Target, an S24 family peptidase from Streptococcus salivarius: MPVHDIAFKVVGDSLEPSFFDDEVMFVMKDSVLRTGDICIVRLKCQYHVMKVSQNKDNGDILLNSLNSSKVPNTLSEKDDFTIFGKVVFM

Starting binder, a nanobody: EVQLQASGGGFVQPGGSLRLSCAASGYTLSTSVVGWFRQAPGKEREFVSAIGGGGGGRTYYADSVKGRFTISRDNSKNTVYLQMNSLRAEDTATYYCAPGAKDASGSVLLVAVYWGQGTQVTVSS

A model of the two together, with the target as the first chain:
């Protein structure tokens, strides 16, 4: 079990193979984000799981939905969100 | 600060019913993920049920409670309920409600395993 601030149980299977139903995700608050990290963000009083990426043209940090088979929801620095924490792996 | 408080526990005979409530401050239950866990003495905390945020939020149940428990929300009261029917001795536990997150599709929920104080449910003849 890695060092973490909070644990989440995954409920549902549509994030496979990244996360399986009934798996526990460990989250560390106040972490530096890097491309490829999975994070939890607060937007308009809701919490969302998203993946960190980078705009290839200007280097800006983007947050995208985890389900790459769907039209992605994307957040950028202009959106009003805060980072709750990032997923840490063993 | 997000605070969720479970209440409504009590003593009930096998076959009986009980409704638990989850009240929140700093967390809008009408648009947010809420889940229930339970823990009996000497056992690991186990998932019971969850409800997704937003209109038409999906509900999820552990196999051990499917068909007997129903999770719902009342947006006018900012409250989530767990209706427990056909209660059994093995349902005896402390029940906790917890906040969560969702993916963009809303079909997968992430529910905090440990959150707040719980309410005791005791099923005994």
């Amino acid at each position: 079990m890695p060092v973490h601030d909070i644990a989440f149980k995954v409920v549902g299977d549509s994030l496979e193979p990244s996360f399986f139903d009934d798996e526990v995700m460990f989250v560390m608050k106040d972490s530096v984000l890097r491309t490829g990290d999975i994070c939890i963000v607060r937007l308009k009083c809701q919490y969302h799981v998203m993946k960190v990426s980078q705009n290839k043209d200007n280097g800006d940090i983007l947050l995208n939905s985890l389900n790459s088979s769907k039209v992605p929801n994307t957040l950028s620095e202009k959106d009003d969100f805060t980072i709750f924490g990032k997923v840490v792996f063993m | 600060e997000v605070q969720l408080q479970a209440s409504g526990g009590g003593f009930v005979q096998p076959g009986g019913s009980l409704r638990l409530s989850c009240a929140a401050s700093g967390y809008t239950l009408s648009t947010s993920v809420v889940g229930w866990f339970r823990q009996a003495p000497g056992k690991e905390r186990e998932f019971v049920s969850a409800i997704g945020g937003g209109g038409g939020g999906r509900t999820y149940y552990a196999d051990s409670v499917k068909g007997r428990f129903t999770i719902s929300r009342d947006n006018s009261k900012n409250t989530v309920y767990l209706q427990m029917n056909s209660l059994r001795a093995e349902d005896t536990a402390t029940y906790y409600c917890a906040p969560g997150a969702k993916d963009a599709s809303g079909s997968v929920l992430l529910v905090a395993v440990y959150w707040g104080q719980g309410t005791q449910v005791t099923v005994s003849s």

The site centers on the target strand from I6 to V11, which pairs backbone to backbone with the binder's CDR3 loop. Beside it, target F8, V10, M25 and V49 form a hydrophobic patch, with Y47 nearby. Numbering is sequential along each chain and follows no antibody scheme. Every structure and binding outcome here comes from prediction, and none is measured.

## Variant 1

Q: Would G to T at position 100 hurt how this binder sticks to the target?

A: Yes, it's predicted to hurt badly. G100 in CDR3 only grazes target Y47, yet with threonine the binder cannot be placed reliably. Perhaps the loop needs glycine's small size or flexibility. The starting design remains the parent.

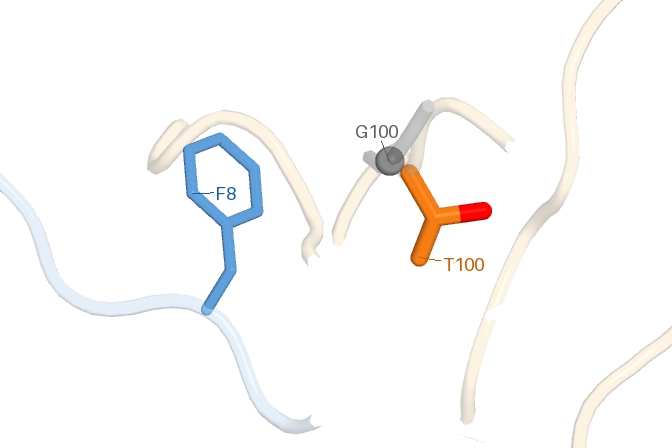
G to T at position 100, overlaid on the parent's pose near target F8, with the old side chain gray, the new orange and the target blue. Throughout, dashed lines are the polar contacts of just the one model drawn; some don't hold up in repeat predictions, and the text doesn't count them.

## Variant 2

Q: Assume A to I at position 101 and V to L at 108 are introduced. Is binding predicted to drop?

A: No, it's predicted to stay level. I101 trades target H48 for F8, while L108 loosens against target V11. The pose shifts and other contacts go, so gains may cancel losses. Neither change is kept.

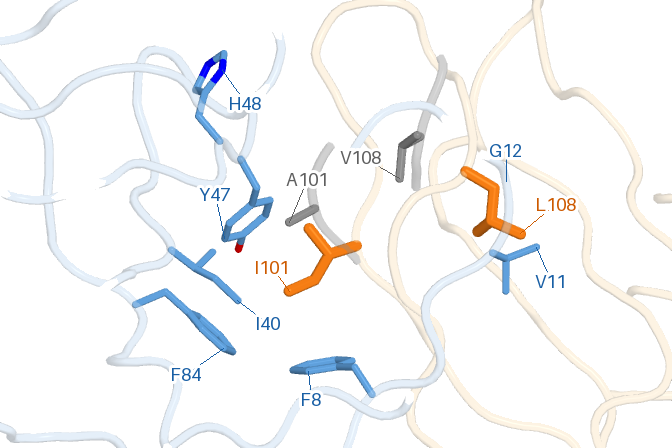
A to I at position 101 and V to L at 108, near target F8, V11 and Y47.

## Variant 3

Q: After S to Y at position 32 and A to I at 101, how well does this binder bind?

A: Probably better than before. Where alanine meets target Y47 and H48, I101 reaches F8, I40 and Y47, hydrophobic surroundings that suit it. Y32 in CDR1 finds no lasting partner, though this variant cannot apportion the credit. Both changes carry forward.

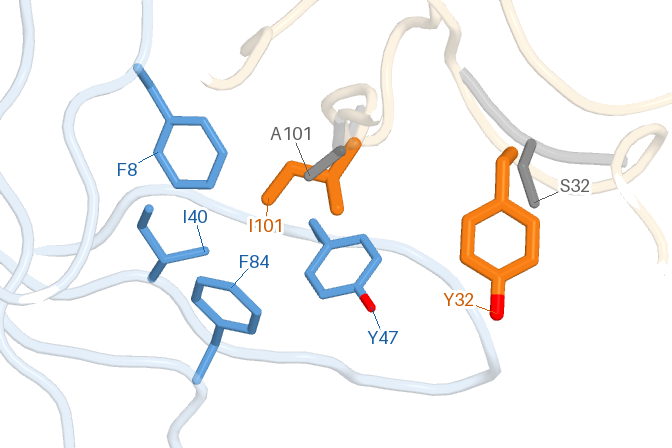
A to I at position 101 and S to Y at 32, with the parent overlaid on the new pose, near target F8, I40 and Y47.

## Variant 4

Q: Is V to D at position 113 likely to strengthen binding?

A: Yes, likely, and it is kept. V113, late in CDR3, touches target A7, F8 and K9 and bonds to A7's backbone; aspartate merely rests against A7. The gain may come from a shifted pose, which brings binder D103 to target L15 and binder S105 to target S14 and K70.

Notice that the strand pairing is now one residue off from the start: binder V108 pairs with target V11, and L109 replaces L110 on the hydrophobic patch.

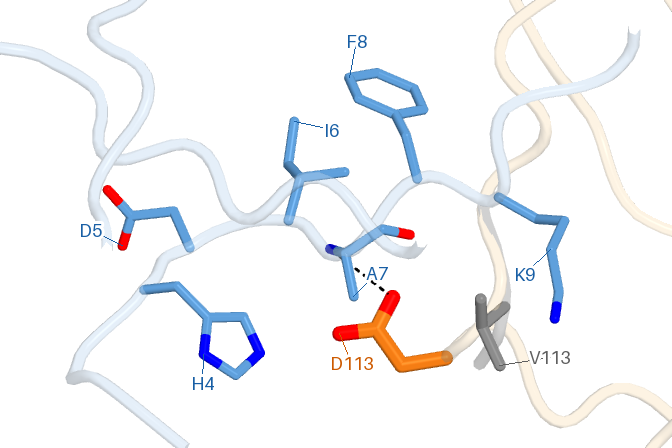
V to D at position 113, beside target A7, F8 and K9.

## Variant 5

Q: What's the binding outcome of D to S at position 103, V to I at 108 and L to Y at 109?

A: A large predicted reduction. The old residues hold target V49, V11 and the hydrophobic patch. The variant sits differently, with S103 at target F81, Y109 at target L33 and I83, and I108 unengaged. No single change can be blamed, and the parent stands.

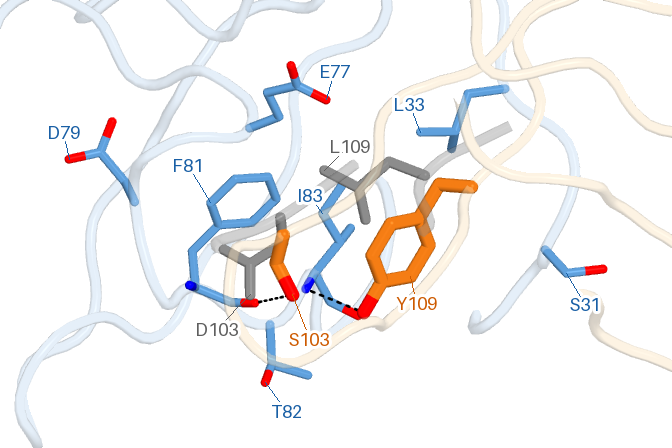
L to Y at position 109 and D to S at 103, with the parent overlaid on the new pose, near target L33, F81 and I83.

## Variant 6

Q: Does G to A at position 106 help or hurt?

A: It's predicted to hurt greatly, so glycine stays. Either residue only brushes target S14. Neighboring serines gain hydrogen bonds to S14, while binder D103 loses target L15. These contacts hardly explain the drop; the turn may need a backbone shape that favors glycine.

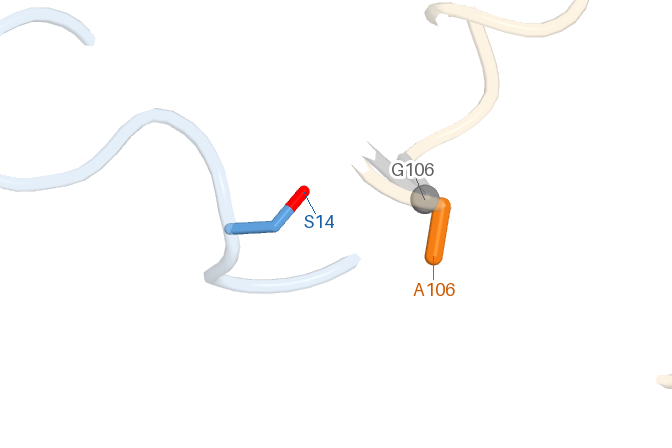
G to A at position 106, beside target S14.

## Variant 7

Q: Would K to E at position 102 hurt binding?

A: No, likely no real effect. Both residues scarcely reach target Y47, which may be why reversing the charge matters so little. Extra hydrogen bonds from binder S105 and S107 to target S14 bring no evident benefit. The parent is unchanged.

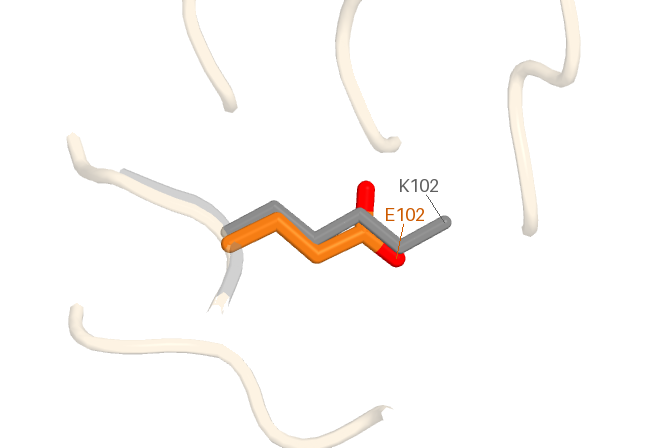
K to E at position 102, with no target residue close enough to draw.

## Variant 8

Q: Assume S to G at position 105 and L to F at 109 are introduced. Is binding predicted to drop?

A: No, it's predicted to hold steady. F109 keeps leucine's contacts with target F8, V10 and M25 and adds L15, I40 and V49. G105 gives up serine's hold on target S14 and K70, possibly offsetting the fuller packing. Neither is adopted.

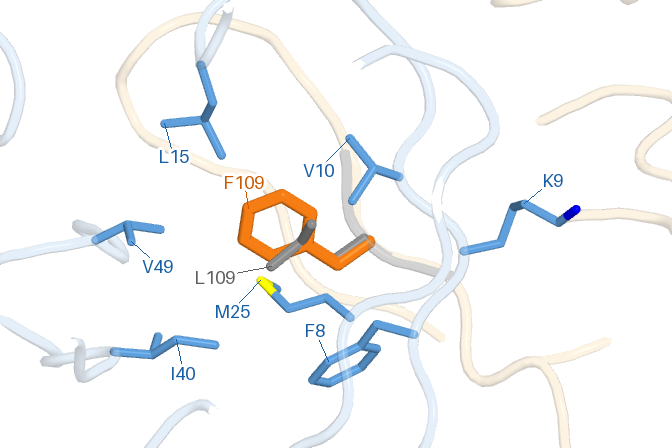
L to F at position 109, among target F8, V10, L15, M25, I40 and V49.

## Variant 9

Q: After I to A at position 101, how well does this binder bind?

A: Probably far less well. Alanine still touches target Y47 but falls short of F8. Because this change comes alone, it is good evidence that hydrophobic reach matters here. Isoleucine stays.

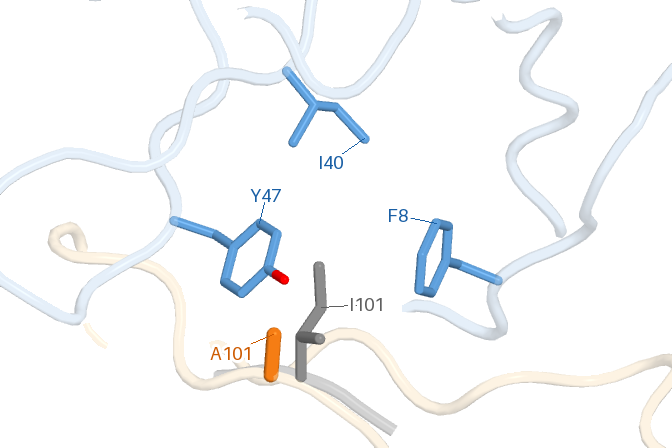
I to A at position 101, near target F8, I40 and Y47.

## Variant 10

Q: Are L to D at position 110 and V to I at 111 likely to strengthen binding?

A: No, they probably weaken it severely. In the parent, L110 pairs with target K9 and covers V11, while V111 lies against target I6 and F8. The variant has no dependable pose and is dropped. A charge beside V11 is a plausible cause, but I111 may contribute.

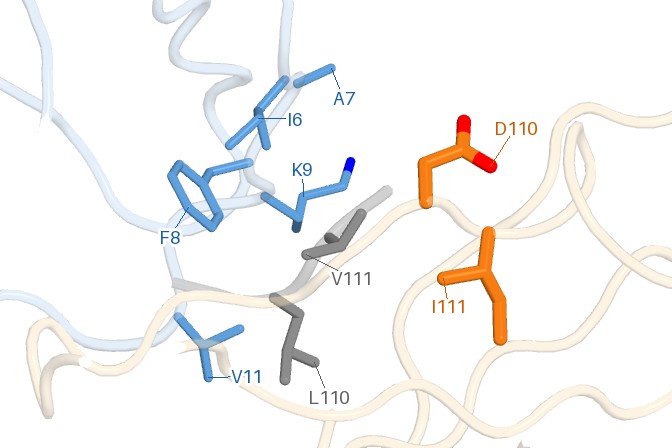
L to D at position 110 and V to I at 111, overlaid on the parent's pose along target I6, F8, K9 and V11.

## Variant 11

Q: What's the binding outcome of A to E at position 104 and L to V at 109?

A: A steep predicted reduction, with no trustworthy pose. A104 nestles against target Q46 and H48 and bonds to Y47's backbone. Glutamate might crowd that spot, or valine might underfill the patch that L109 covers. The parent stands.

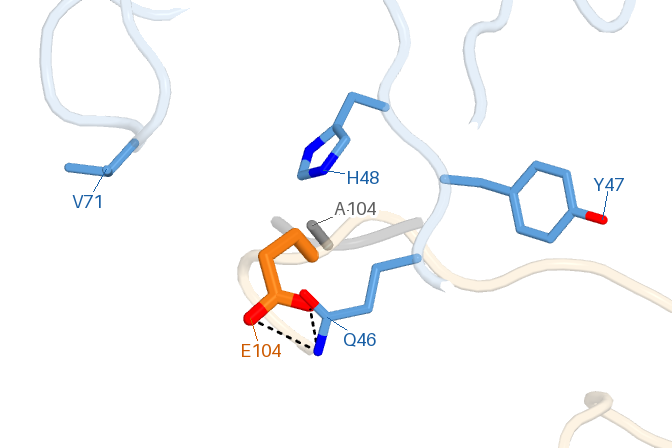
A to E at position 104, near target Q46, Y47 and H48.

## Variant 12

Q: Do I to W at position 101 and S to Y at 105 help or hurt?

A: They're predicted to hurt a great deal. Both keep their old partners, with W101 adding target F84 and Y105 adding target L15 and S65. However, binder D103 loses its bond to target V49, and L109 leaves target M25. The bulky rings may displace the loop, and neither is kept.

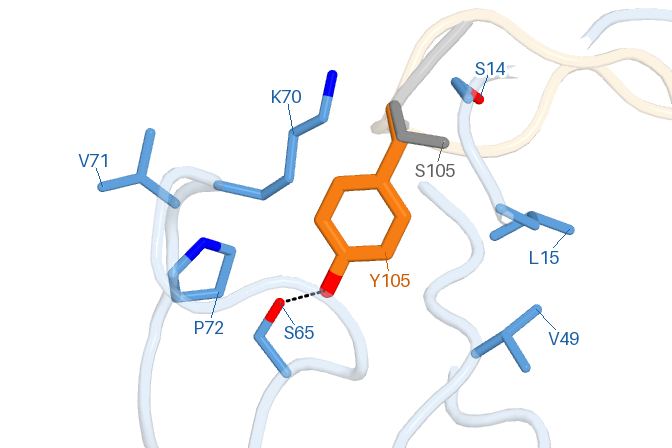
S to Y at position 105, near target S14, L15, S65 and K70.

## Variant 13

Q: Would K to E at position 102, V to L at 108 and L to V at 110 hurt binding?

A: No, they're predicted to help, actually, and all three carry forward. Positions 108 and 110 keep their backbone bonds to target V11 and K9 but stop packing against V11. E102 stays peripheral, and framework Y60 gains target G12. The contacts leave the improvement largely unexplained.

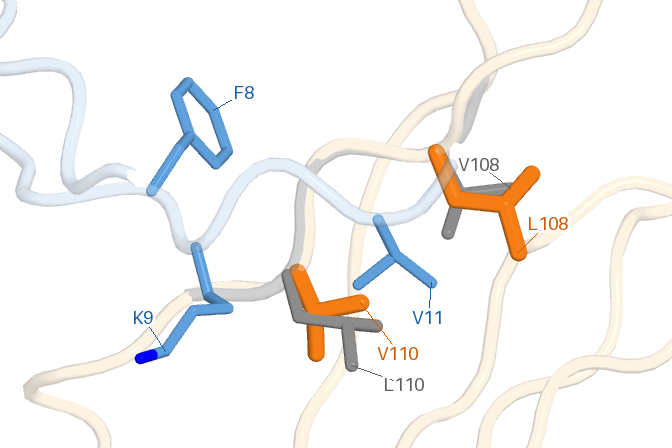
L to V at position 110 and V to L at 108, along target F8, K9 and V11.

## Variant 14

Q: Assume E to D at position 102 and G to Q at 106 are introduced. Is binding predicted to drop?

A: Yes, it's predicted to drop, so the parent stays. Before and after, these positions only skim target Y47 and S14, respectively. A need for glycine at 106 would fit variant 6, though D102 could share the blame.

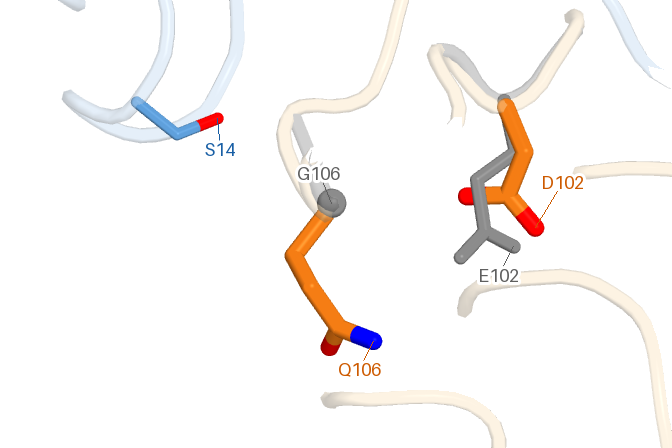
E to D at position 102 and G to Q at 106, with target S14.

## Variant 15

Q: After S to A at position 107, V to L at 110 and A to V at 112, how well does this binder bind?

A: Probably about as well as before. A107 loses serine's side-chain hydrogen bonds to target S14. L110 regains target V11 and V112 leans on target A7 and F8, perhaps compensating. None is retained.

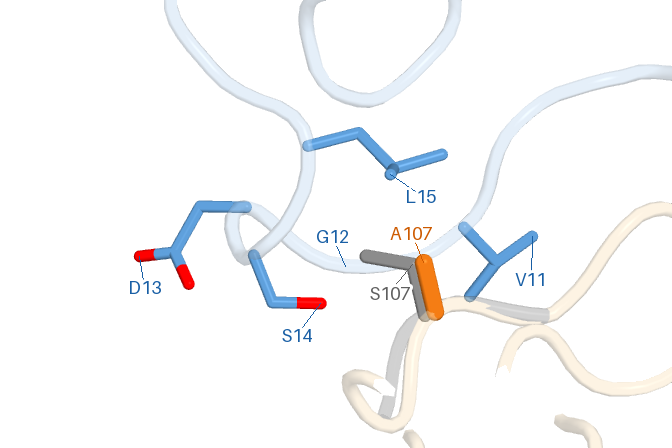
S to A at position 107, near target G12, S14 and L15.

## Variant 16

Q: Are E to D at position 102, S to N at 105 and D to Q at 113 likely to strengthen binding?

A: No, they probably weaken it. D102 remains marginal, and Q113 adds hydrogen bonds to target H4 and A7. But N105 loses serine's bonds to target S14, and binder D103 releases target V49. Those losses may outweigh the gains, and the parent stands.

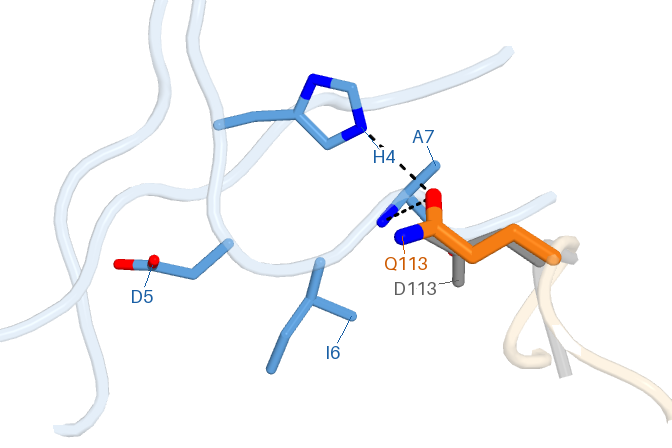
D to Q at position 113, near target H4 and A7.

## Variant 17

Q: What's the binding outcome of S to A at position 107 and A to V at 112?

A: No meaningful shift is predicted. A107 keeps target L15 but loses G12 and every bond to S14, while V112 adds packing against target A7 and K9. Either those bonds are dispensable or valine compensates. Neither change is kept.

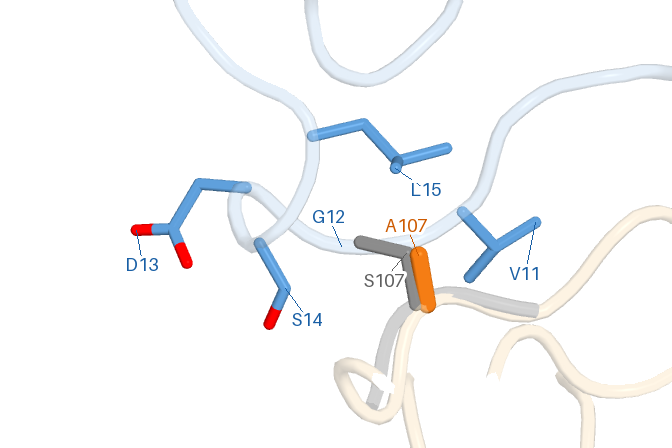
S to A at position 107, beside target G12, S14 and L15.

## What the target wants

The best design overall is variant 13, predicted to bind far better than the start. It carries Y32, I101, E102, L108, V110 and D113.

Its sequence: EVQLQASGGGFVQPGGSLRLSCAASGYTLSTYVVGWFRQAPGKEREFVSAIGGGGGGRTYYADSVKGRFTISRDNSKNTVYLQMNSLRAEDTATYYCAPGIEDASGSLLVVADYWGQGTQVTVSS

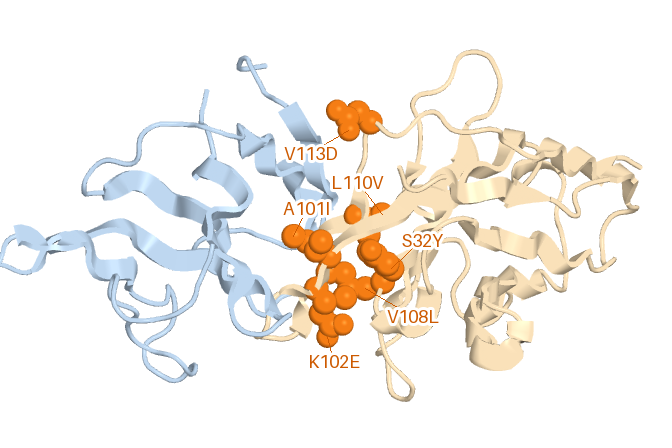
The whole final complex, with the target pale blue, the binder pale orange and side chains that differ from the start as orange spheres.

The predictions favor a CDR3 that extends the target's sheet, with binder positions 108, 110 and 112 pairing with target V11, K9 and A7. Aliphatic side chains suit these positions. Hydrophobic contact comes from isoleucine at 101, leucine or perhaps phenylalanine at 109, and valine at 111, all around target F8. Framework F37, F47 and Y60 cover target K9, V11 and G12.

They also favor a compact turn, with binder D103 and A104 bonding to the target's backbone, S105 reaching target S14, and glycine at 106. Aspartate is preferred to valine at 113, while 102 accepts lysine or glutamate.

They argue against replacing binder G100 or G106, or shrinking I101. With less certainty, since these changes come in groups, they disfavor acids at 104 and 110, large rings at 101 and 105, and tyrosine or valine at 109.